Engineer: The target is a RiboL-PSP-HEPN domain-containing protein from Flavobacteriales: MHSFSELILRSSAFLQNTLEEIENKILKELETSGATNHVKNLQMINLQKTFFFIGVFSYYEALLQERLECKNGFEETKNILKENNENELLENFIELQLIVNVLKHGKGRSYDQLFEKSDRKINIKIKAIDEAFFDEGNIDEISSLIEVNNEFIEQSIKIINDVSFKIQKYRSDIFI

The starting binder is a nanobody, numbered sequentially along its chain: EVQLVESGGGLVQAGGSLRLSCVASGIDVSKSLLAWYRQPPGNERDWVATIFRSIAIYADSVKGRFTVSRDNAKNTLYLQMNSLEPEDTATYYCWDDKSGIWGQGTLVTVSS

Backbone model:
């Protein structure tokens, strides 16, 4: 049986390598052409990364809830980390949850907390409400407040793996 | 054609250290999902560690003692093994996830 962290790392490797290959081809073509289709394809690549991360994190919540036999997988996980003085990992996990909430819901309490935080642990690009990540055409109308890049995905997998390791340490009857 | 060649195995006393190498050809180590596995005598092959780009994950039994790394210029994967225990005795294998290719293995024996 493979751990959740191993499966999502394999999935990430496939996704990141495939998208990087496509992105490099598009960027090379843009050196000689500024076609609108190339810009849309770059936006599509960023969207795939966002979908991947939201899916991974949402599935992880469901898995934790099932394995911990609780009403809320993430809340029980945070309780376990807090009770065992895993404060740094807890902060990282909470920050990751805030980012997912912004990706899903946009503006709101999670965005305010995240945008105003001066000591963010996770390296991400966060837009002010009226900013744009891209300067081409109508792309700003569908862009998110957070850019999901490969570094963020890799950091997220590491945090999930560390959380799973600690949960299994404190609940040795559970496999994640 | 993908080829993985492990080296660096040998006999070491408990508490000692050893570094294994896996020289790769036919793949680009810097973009590959690579793993170390080990097979104790008379047992199944067990996962040890996986590396992809900037992240490595480890089996619980080796976490904190083993470190996986790579040298992209030499297209080589490494496993640094510290605080070795007799239970670490096994044939160690390098694995490339995409191709499914294994190396030939390198034997590590940890004596008490």
């Amino acid at each position: 049986m493979h751990s959740f962290s191993e499966l999502i790392l394999r999935s990430s490797a496939f996704l990141q390598n495939t998208l990087e290959e496509i992105e490099n081809k598009i960027l090379k073509e843009l050196e000689t052409s500024g076609a609108t289709n190339h810009v849309k394809n770059l936006q599509m690549i960023n969207l795939q990364k966002t979908f991947f991360f939201i899916g991974v994190f949402s599935y992880y919540e469901a898995l934790l809830q099932e394995r911990l036999e609780c009403k809320n997988g993430f809340e029980e996980t945070k309780n376990i980390l807090k009770e065992n003085n895993e404060n740094e990992l807890l902060e990282n996990f909470i920050e990751l949850q805030l980012i997912v909430n912004v990706l899903k819901h946009g503006k709101g309490r999670s965005y305010d907390q995240l945008f105003e935080k001066s000591d963010r642990k996770i390296n991400i690009k966060i837009k002010a409400i009226d900013e744009a990540f891209f300067d081409e055409g109508n792309i700003d109308e569908i862009s998110s407040l957070i850019e999901v890049n490969n570094e963020f995905i890799e950091q997220s997998i590491k945090i999930i793996n560390d959380v799973s390791f600690k949960i299994q340490k404190y609940r040795s009857d559970i496999f994640i | 054609e993908v080829q993985l060649v492990e080296s660096g195995g040998g006999l070491v006393q408990a508490g000692g250290s050893l570094r294994l190498s896996c020289v790769a050809s036919g793949i680009d180590v810097s973009k590959s999902l690579l793993a170390w596995y080990r097979q104790p005598p008379g047992n199944e092959r067990d996962w040890v560690a996986t590396i992809f780009r900037s992240i490595a994950i480890y089996a619980d039994s080796v976490k904190g003692r083993f470190t996986v790394s790579r040298d992209n210029a030499k297209n080589t994967l490494y496993l640094q093994m510290n605080s070795l225990e007799p239970e670490d005795t096994a044939t160690y294998y390098c694995w490339d996830d995409k191709s499914g290719i294994w190396g030939q293995g390198t034997l590590v024996t940890v004596s008490s």

How does it sit?

Analyst: Structures and outcomes here are computed, with each effect inferred by comparing modelled interfaces, and nothing is measured. The binder lies against two helical stretches, spanning target Ser5 to Glu20 and Glu154 to Phe165. CDR2 supplies most contacts, helped by CDR1, CDR3 and the framework. Binder Leu33, Thr50, Phe52 and Ile57 surround target Leu9.

Engineer: The first candidate changes CDR2 arginine 53 to tyrosine. The arginine hydrogen-bonds to target Asn17 and forms a salt bridge with Glu20. Does this mature affinity?

Analyst: No, predicted affinity erodes sharply. No reliable pose emerges, so the cause is uncertain, but a bulky, rigid ring may fit poorly among these polar residues.

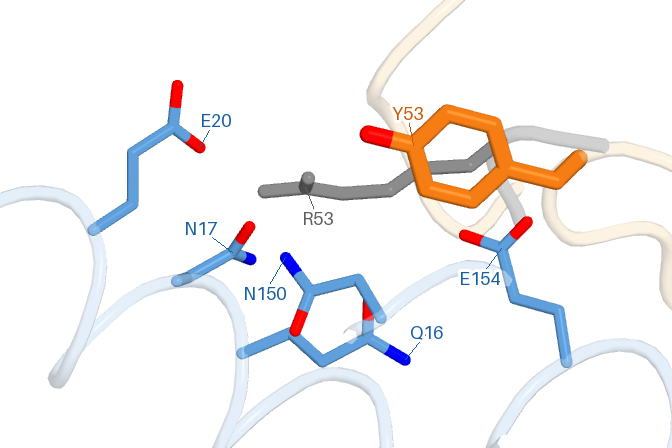
Arginine 53 to tyrosine near target Asn17 and Glu20, with the old side chain gray, the new one orange and target residues blue. Each close-up shows one of several predicted models, with close polar atoms joined by dashes; the discussion ignores those that don't recur across predictions.

Engineer: Binder Phe52, also in CDR2, rests against target Leu9, Ala13, Gln16 and Asn17. A colleague thinks phenylalanine 52 to threonine binds more poorly. Is that so?

Analyst: Yes, far more poorly in the prediction, with no dependable placement. A short polar side chain probably cannot cover the helix as the ring does.

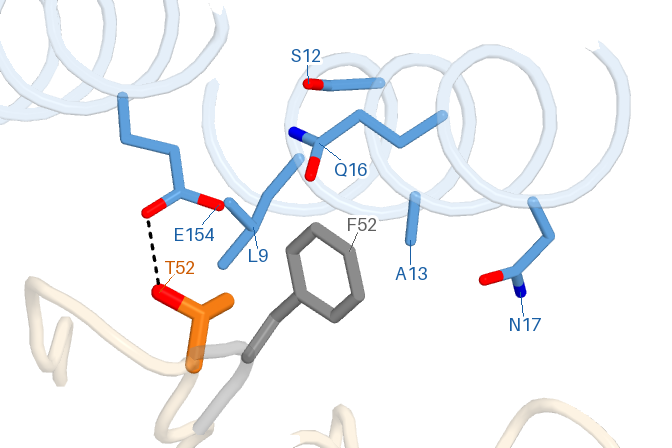
Phenylalanine 52 to threonine beside target Leu9, Ala13 and Gln16.

Engineer: Is complex formation favored by phenylalanine 52 to leucine with arginine 53 to glutamine, replacing both that ring and the Glu20 partner?

Analyst: It is predicted to be strongly disfavored, and the pose is unresolved. Leucine offers less surface and glutamine no charge, but their effects cannot be separated.

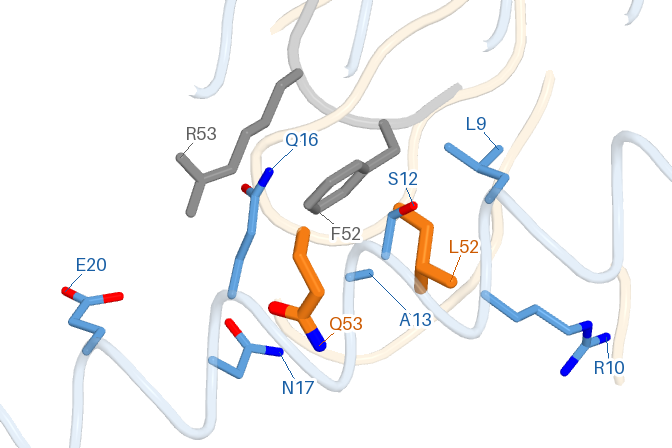
Phenylalanine 52 to leucine and arginine 53 to glutamine, with target Leu9, Asn17 and Glu20.

Engineer: How does phenylalanine 52 to serine, at that same Leu9 and Ala13 patch, alter recognition?

Analyst: Modelled recognition worsens, and the binder's position is uncertain. Serine likely leaves the nonpolar patch uncovered.

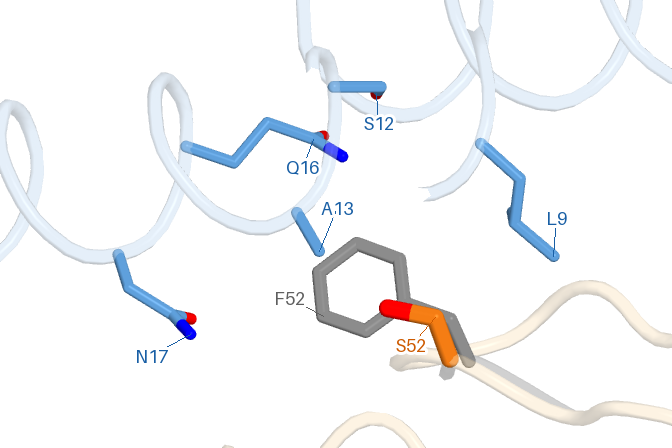
Phenylalanine 52 to serine near target Leu9 and Ala13.

Engineer: Does phenylalanine 52 to methionine improve complementarity with that patch?

Analyst: No, predicted binding is much worse, again without a trustworthy pose. Hydrophobicity alone seems insufficient, and the ring's flat shape may matter.

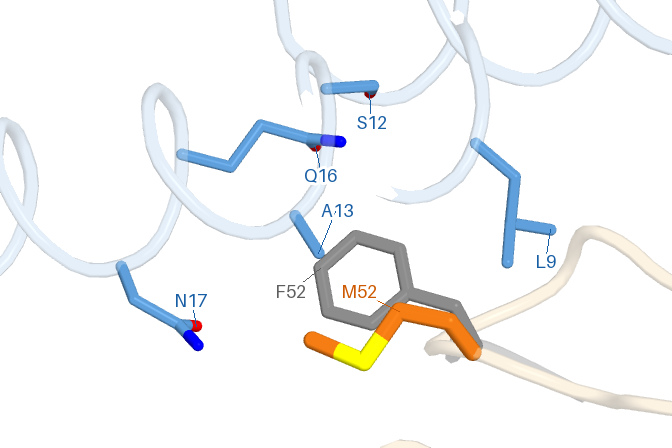
Phenylalanine 52 to methionine near target Leu9, Ala13 and Gln16.

Engineer: Take phenylalanine 52 to leucine with arginine 53 to serine, the two positions flanking target Asn17. Does that reduce the binder's hold?

Analyst: Yes, the computed hold is greatly reduced, with no settled arrangement. Losing the ring could explain it, but neither mutation is isolated here.

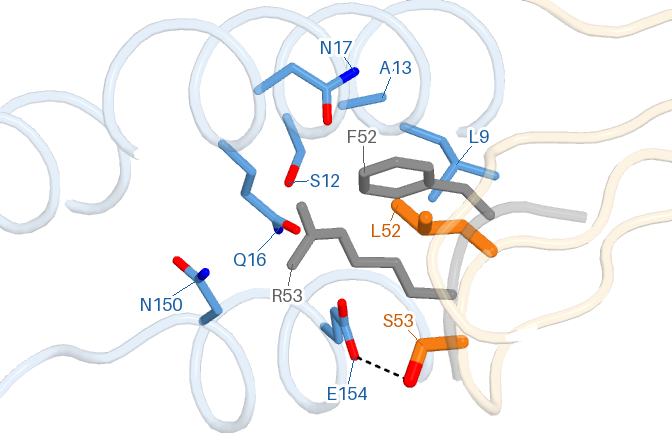
Phenylalanine 52 to leucine and arginine 53 to serine, with target Leu9, Asn17 and Glu154.

Engineer: Next is isoleucine 57 to leucine with aspartate 97 to asparagine. Ile57 in CDR2 contacts target Ser5, Glu6, Leu9 and Asn161, while Asp97 in CDR3 forms a salt bridge with Arg10. Is this affinity-maturing?

Analyst: Yes, predicted affinity improves, and this candidate becomes the current lead. Leu57 keeps the same neighbors, while Asn97 only grazes Arg10. Binder framework Tyr37 gains hydrogen bonds to target His2 and Arg10, although binder Thr50 leaves Leu9 and binder Asp60 leaves Phe165. The binder may settle differently, but neither mutation can take sole credit.

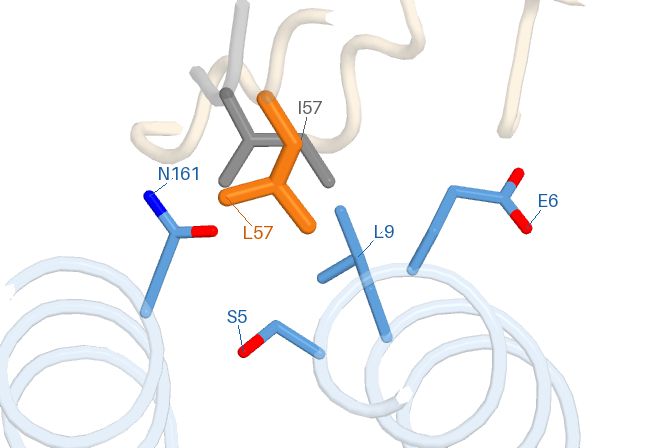
Isoleucine 57 to leucine among target Ser5, Glu6, Leu9 and Asn161.

Engineer: At that same four-residue site, my colleague expects leucine 57 to lysine to bind more poorly than the current lead. Do the predictions agree?

Analyst: Yes, expected binding is far weaker, with no credible pose. Despite target Glu6 nearby, burying a charge beside Leu9 is probably costly.

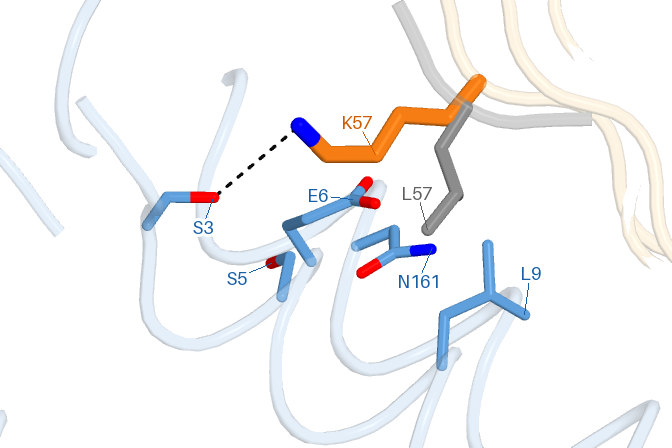
Leucine 57 to lysine near target Glu6, Leu9 and Asn161.

Engineer: Is complex formation favored by arginine 53 to serine, with Phe52 retained? The arginine's partners are target Asn17 and Glu20.

Analyst: It is favored in the prediction, so this is now the current lead. Ser53 gives up both partners and hydrogen-bonds to target Glu154 on the other helix. The salt bridge appears dispensable, and a small hydroxyl group may fit better. That suggests leucine 52 hurt the earlier pairing, though the background differed.

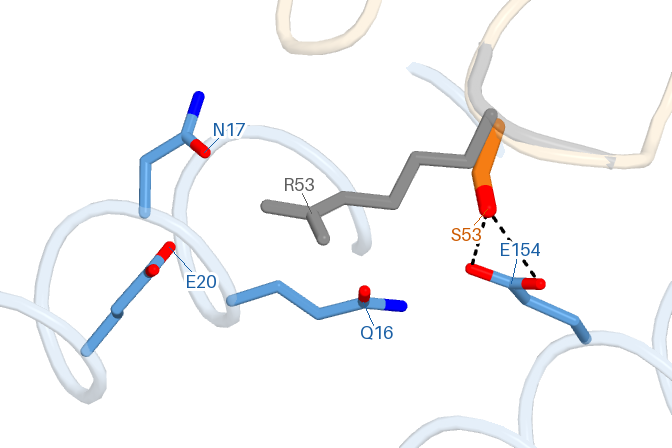
Arginine 53 to serine with target Asn17, Glu20 and Glu154.

Engineer: In the current lead, CDR2 Ile55 touches target Leu9 and Glu154. How does isoleucine 55 to valine alter recognition?

Analyst: Predicted recognition improves, and the mutation joins the current lead. Val55 keeps both contacts and adds target Lys158, while the backbone of binder Ser54 gains hydrogen bonds to Glu154 and Lys158. Removing one carbon plausibly lets the loop sit closer.

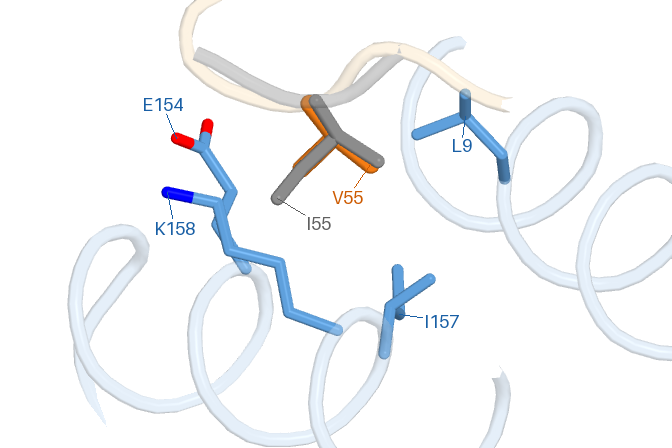
Isoleucine 55 to valine beside target Leu9, Glu154 and Lys158.

Engineer: CDR2 Thr50 now lies against target Glu6 and hydrogen-bonds to it. Does threonine 50 to tyrosine improve complementarity?

Analyst: No, modelled binding worsens substantially. Tyr50 hydrogen-bonds to both Glu6 and Arg10, but binder Tyr37 loses its contacts with target His2 and Arg10. The larger ring seems to displace a more useful interaction.

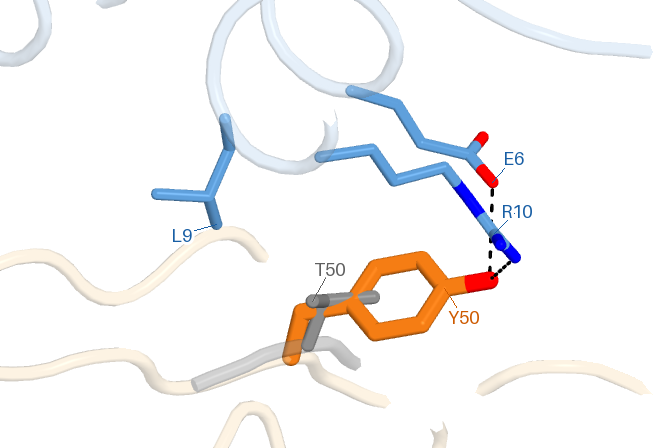
Threonine 50 to tyrosine near target Glu6, Leu9 and Arg10.

Engineer: Does leucine 57 to tyrosine, between target Leu9 and Asn161, loosen the hold?

Analyst: Yes, the predicted hold drops steeply, and no convincing pose remains. The space between the helices is probably too tight for the ring.

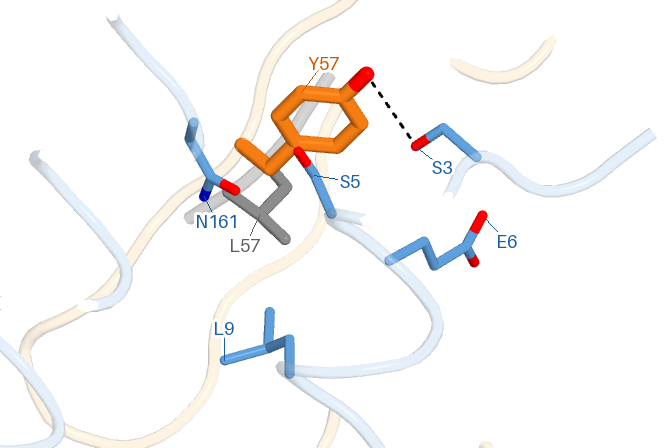
Leucine 57 to tyrosine among target Ser5, Leu9 and Asn161.

Engineer: Would leucine 57 to methionine, at the same Leu9 contact, mature affinity?

Analyst: No, computed affinity erodes. Met57 keeps target Ser5, Glu6 and Asn161 but trades Leu9 for Ile157, and binder Ser54 loses its backbone bond to Glu154. Leucine's compact branch likely fits better.

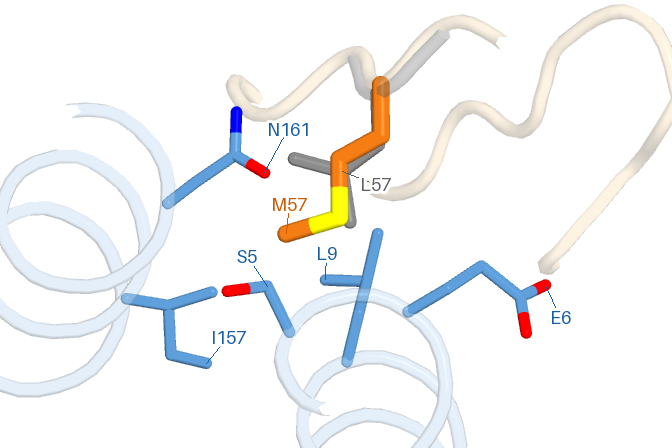
Leucine 57 to methionine with target Leu9, Ile157 and Asn161.

Engineer: Binder Val55 contacts target Leu9, Glu154 and Lys158. Is my colleague justified in expecting poorer binding from valine 55 to leucine?

Analyst: Yes, predicted binding is much poorer. Leu55 adds target Ile157, and new contacts appear elsewhere, including a salt bridge from binder Lys31 to target Glu20. However, binder Tyr37 loses His2 and Arg10. The extra bulk may shift the whole binder, at a cost the new contacts do not repay.

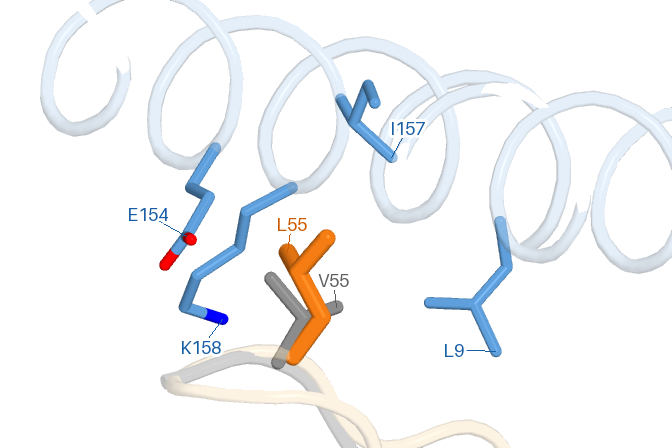
Valine 55 to leucine among target Leu9, Glu154, Ile157 and Lys158.

Engineer: Is complex formation favored by threonine 50 to lysine with leucine 57 to histidine? Both existing residues touch target Glu6.

Analyst: It is heavily disfavored in the model, with no reliable placement. Either the long charged chain or the polar ring could disrupt the fit, and this pair cannot tell us which.

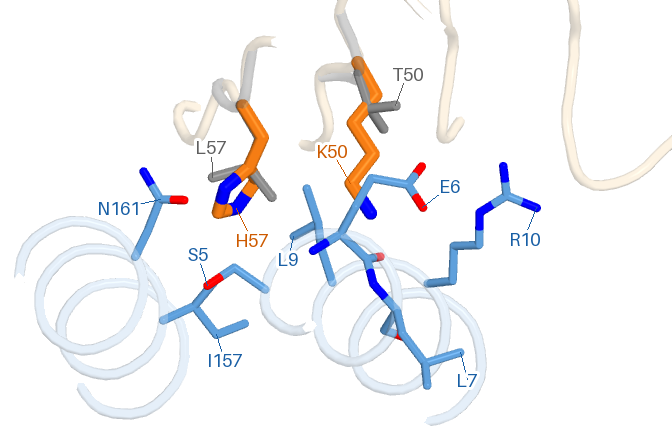
Threonine 50 to lysine and leucine 57 to histidine, laid onto the earlier design's pose near target Glu6, Leu9 and Asn161.

Engineer: CDR1 Leu33 sits against target Leu9, Arg10 and Ala13. How does leucine 33 to phenylalanine alter recognition?

Analyst: Predicted recognition worsens. Phe33 keeps those neighbors, but binder Lys31 loses its backbone bond to target Asn17, and binder Thr50 no longer packs against Glu6. The ring probably nudges the surfaces apart.

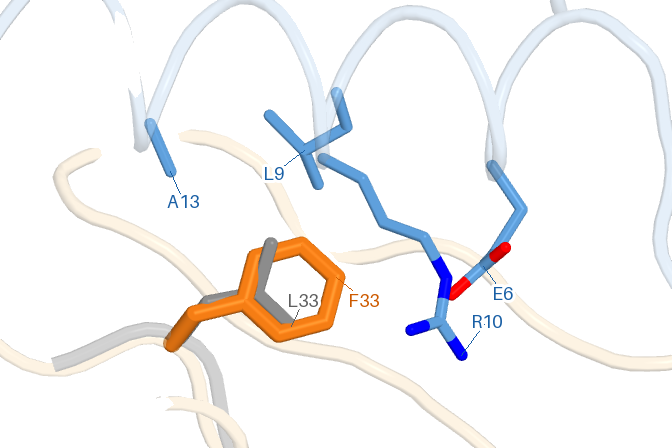
Leucine 33 to phenylalanine beside target Leu9, Arg10 and Ala13.

Engineer: Which design comes out best overall?

Analyst: The one carrying arginine 53 to serine, isoleucine 55 to valine, isoleucine 57 to leucine and aspartate 97 to asparagine. It is predicted to bind far better than the start, with a confidently modelled interface.

Its sequence is: EVQLVESGGGLVQAGGSLRLSCVASGIDVSKSLLAWYRQPPGNERDWVATIFSSVALYADSVKGRFTVSRDNAKNTLYLQMNSLEPEDTATYYCWDNKSGIWGQGTLVTVSS

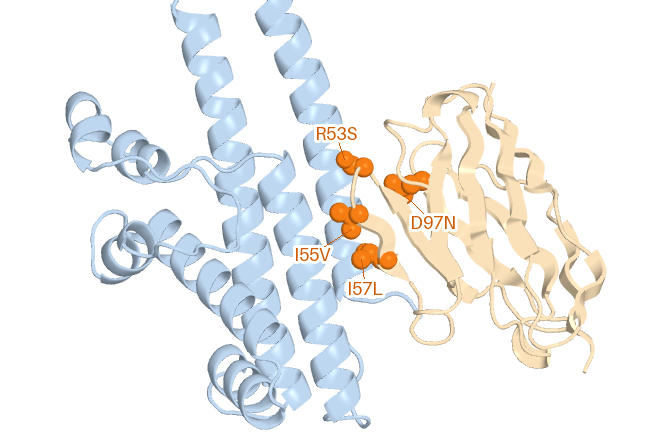
The whole final complex, with the target pale blue, the binder pale orange and side chains that differ from the start as orange spheres.

Engineer: What does this target want from a binder?

Analyst: The predictions favor closely fitted nonpolar side chains around target Leu9: an aromatic ring at binder Phe52, and compact aliphatic groups at Leu33, Val55 and Leu57. Around these they favor small hydroxyl groups, with binder Thr50 bonding to target Glu6, and Ser53 and Ser54 to Glu154. They also favor keeping binder Tyr37 bonded to target His2 and Arg10, an arrangement that arrives with Leu57 and Asn97 together.

They argue against replacing Phe52, enlarging binder positions 33, 50 or 55, placing tyrosine at 53, or putting a charge, ring or methionine at 57. Here, fit appears to matter more than salt bridges or additional contacts.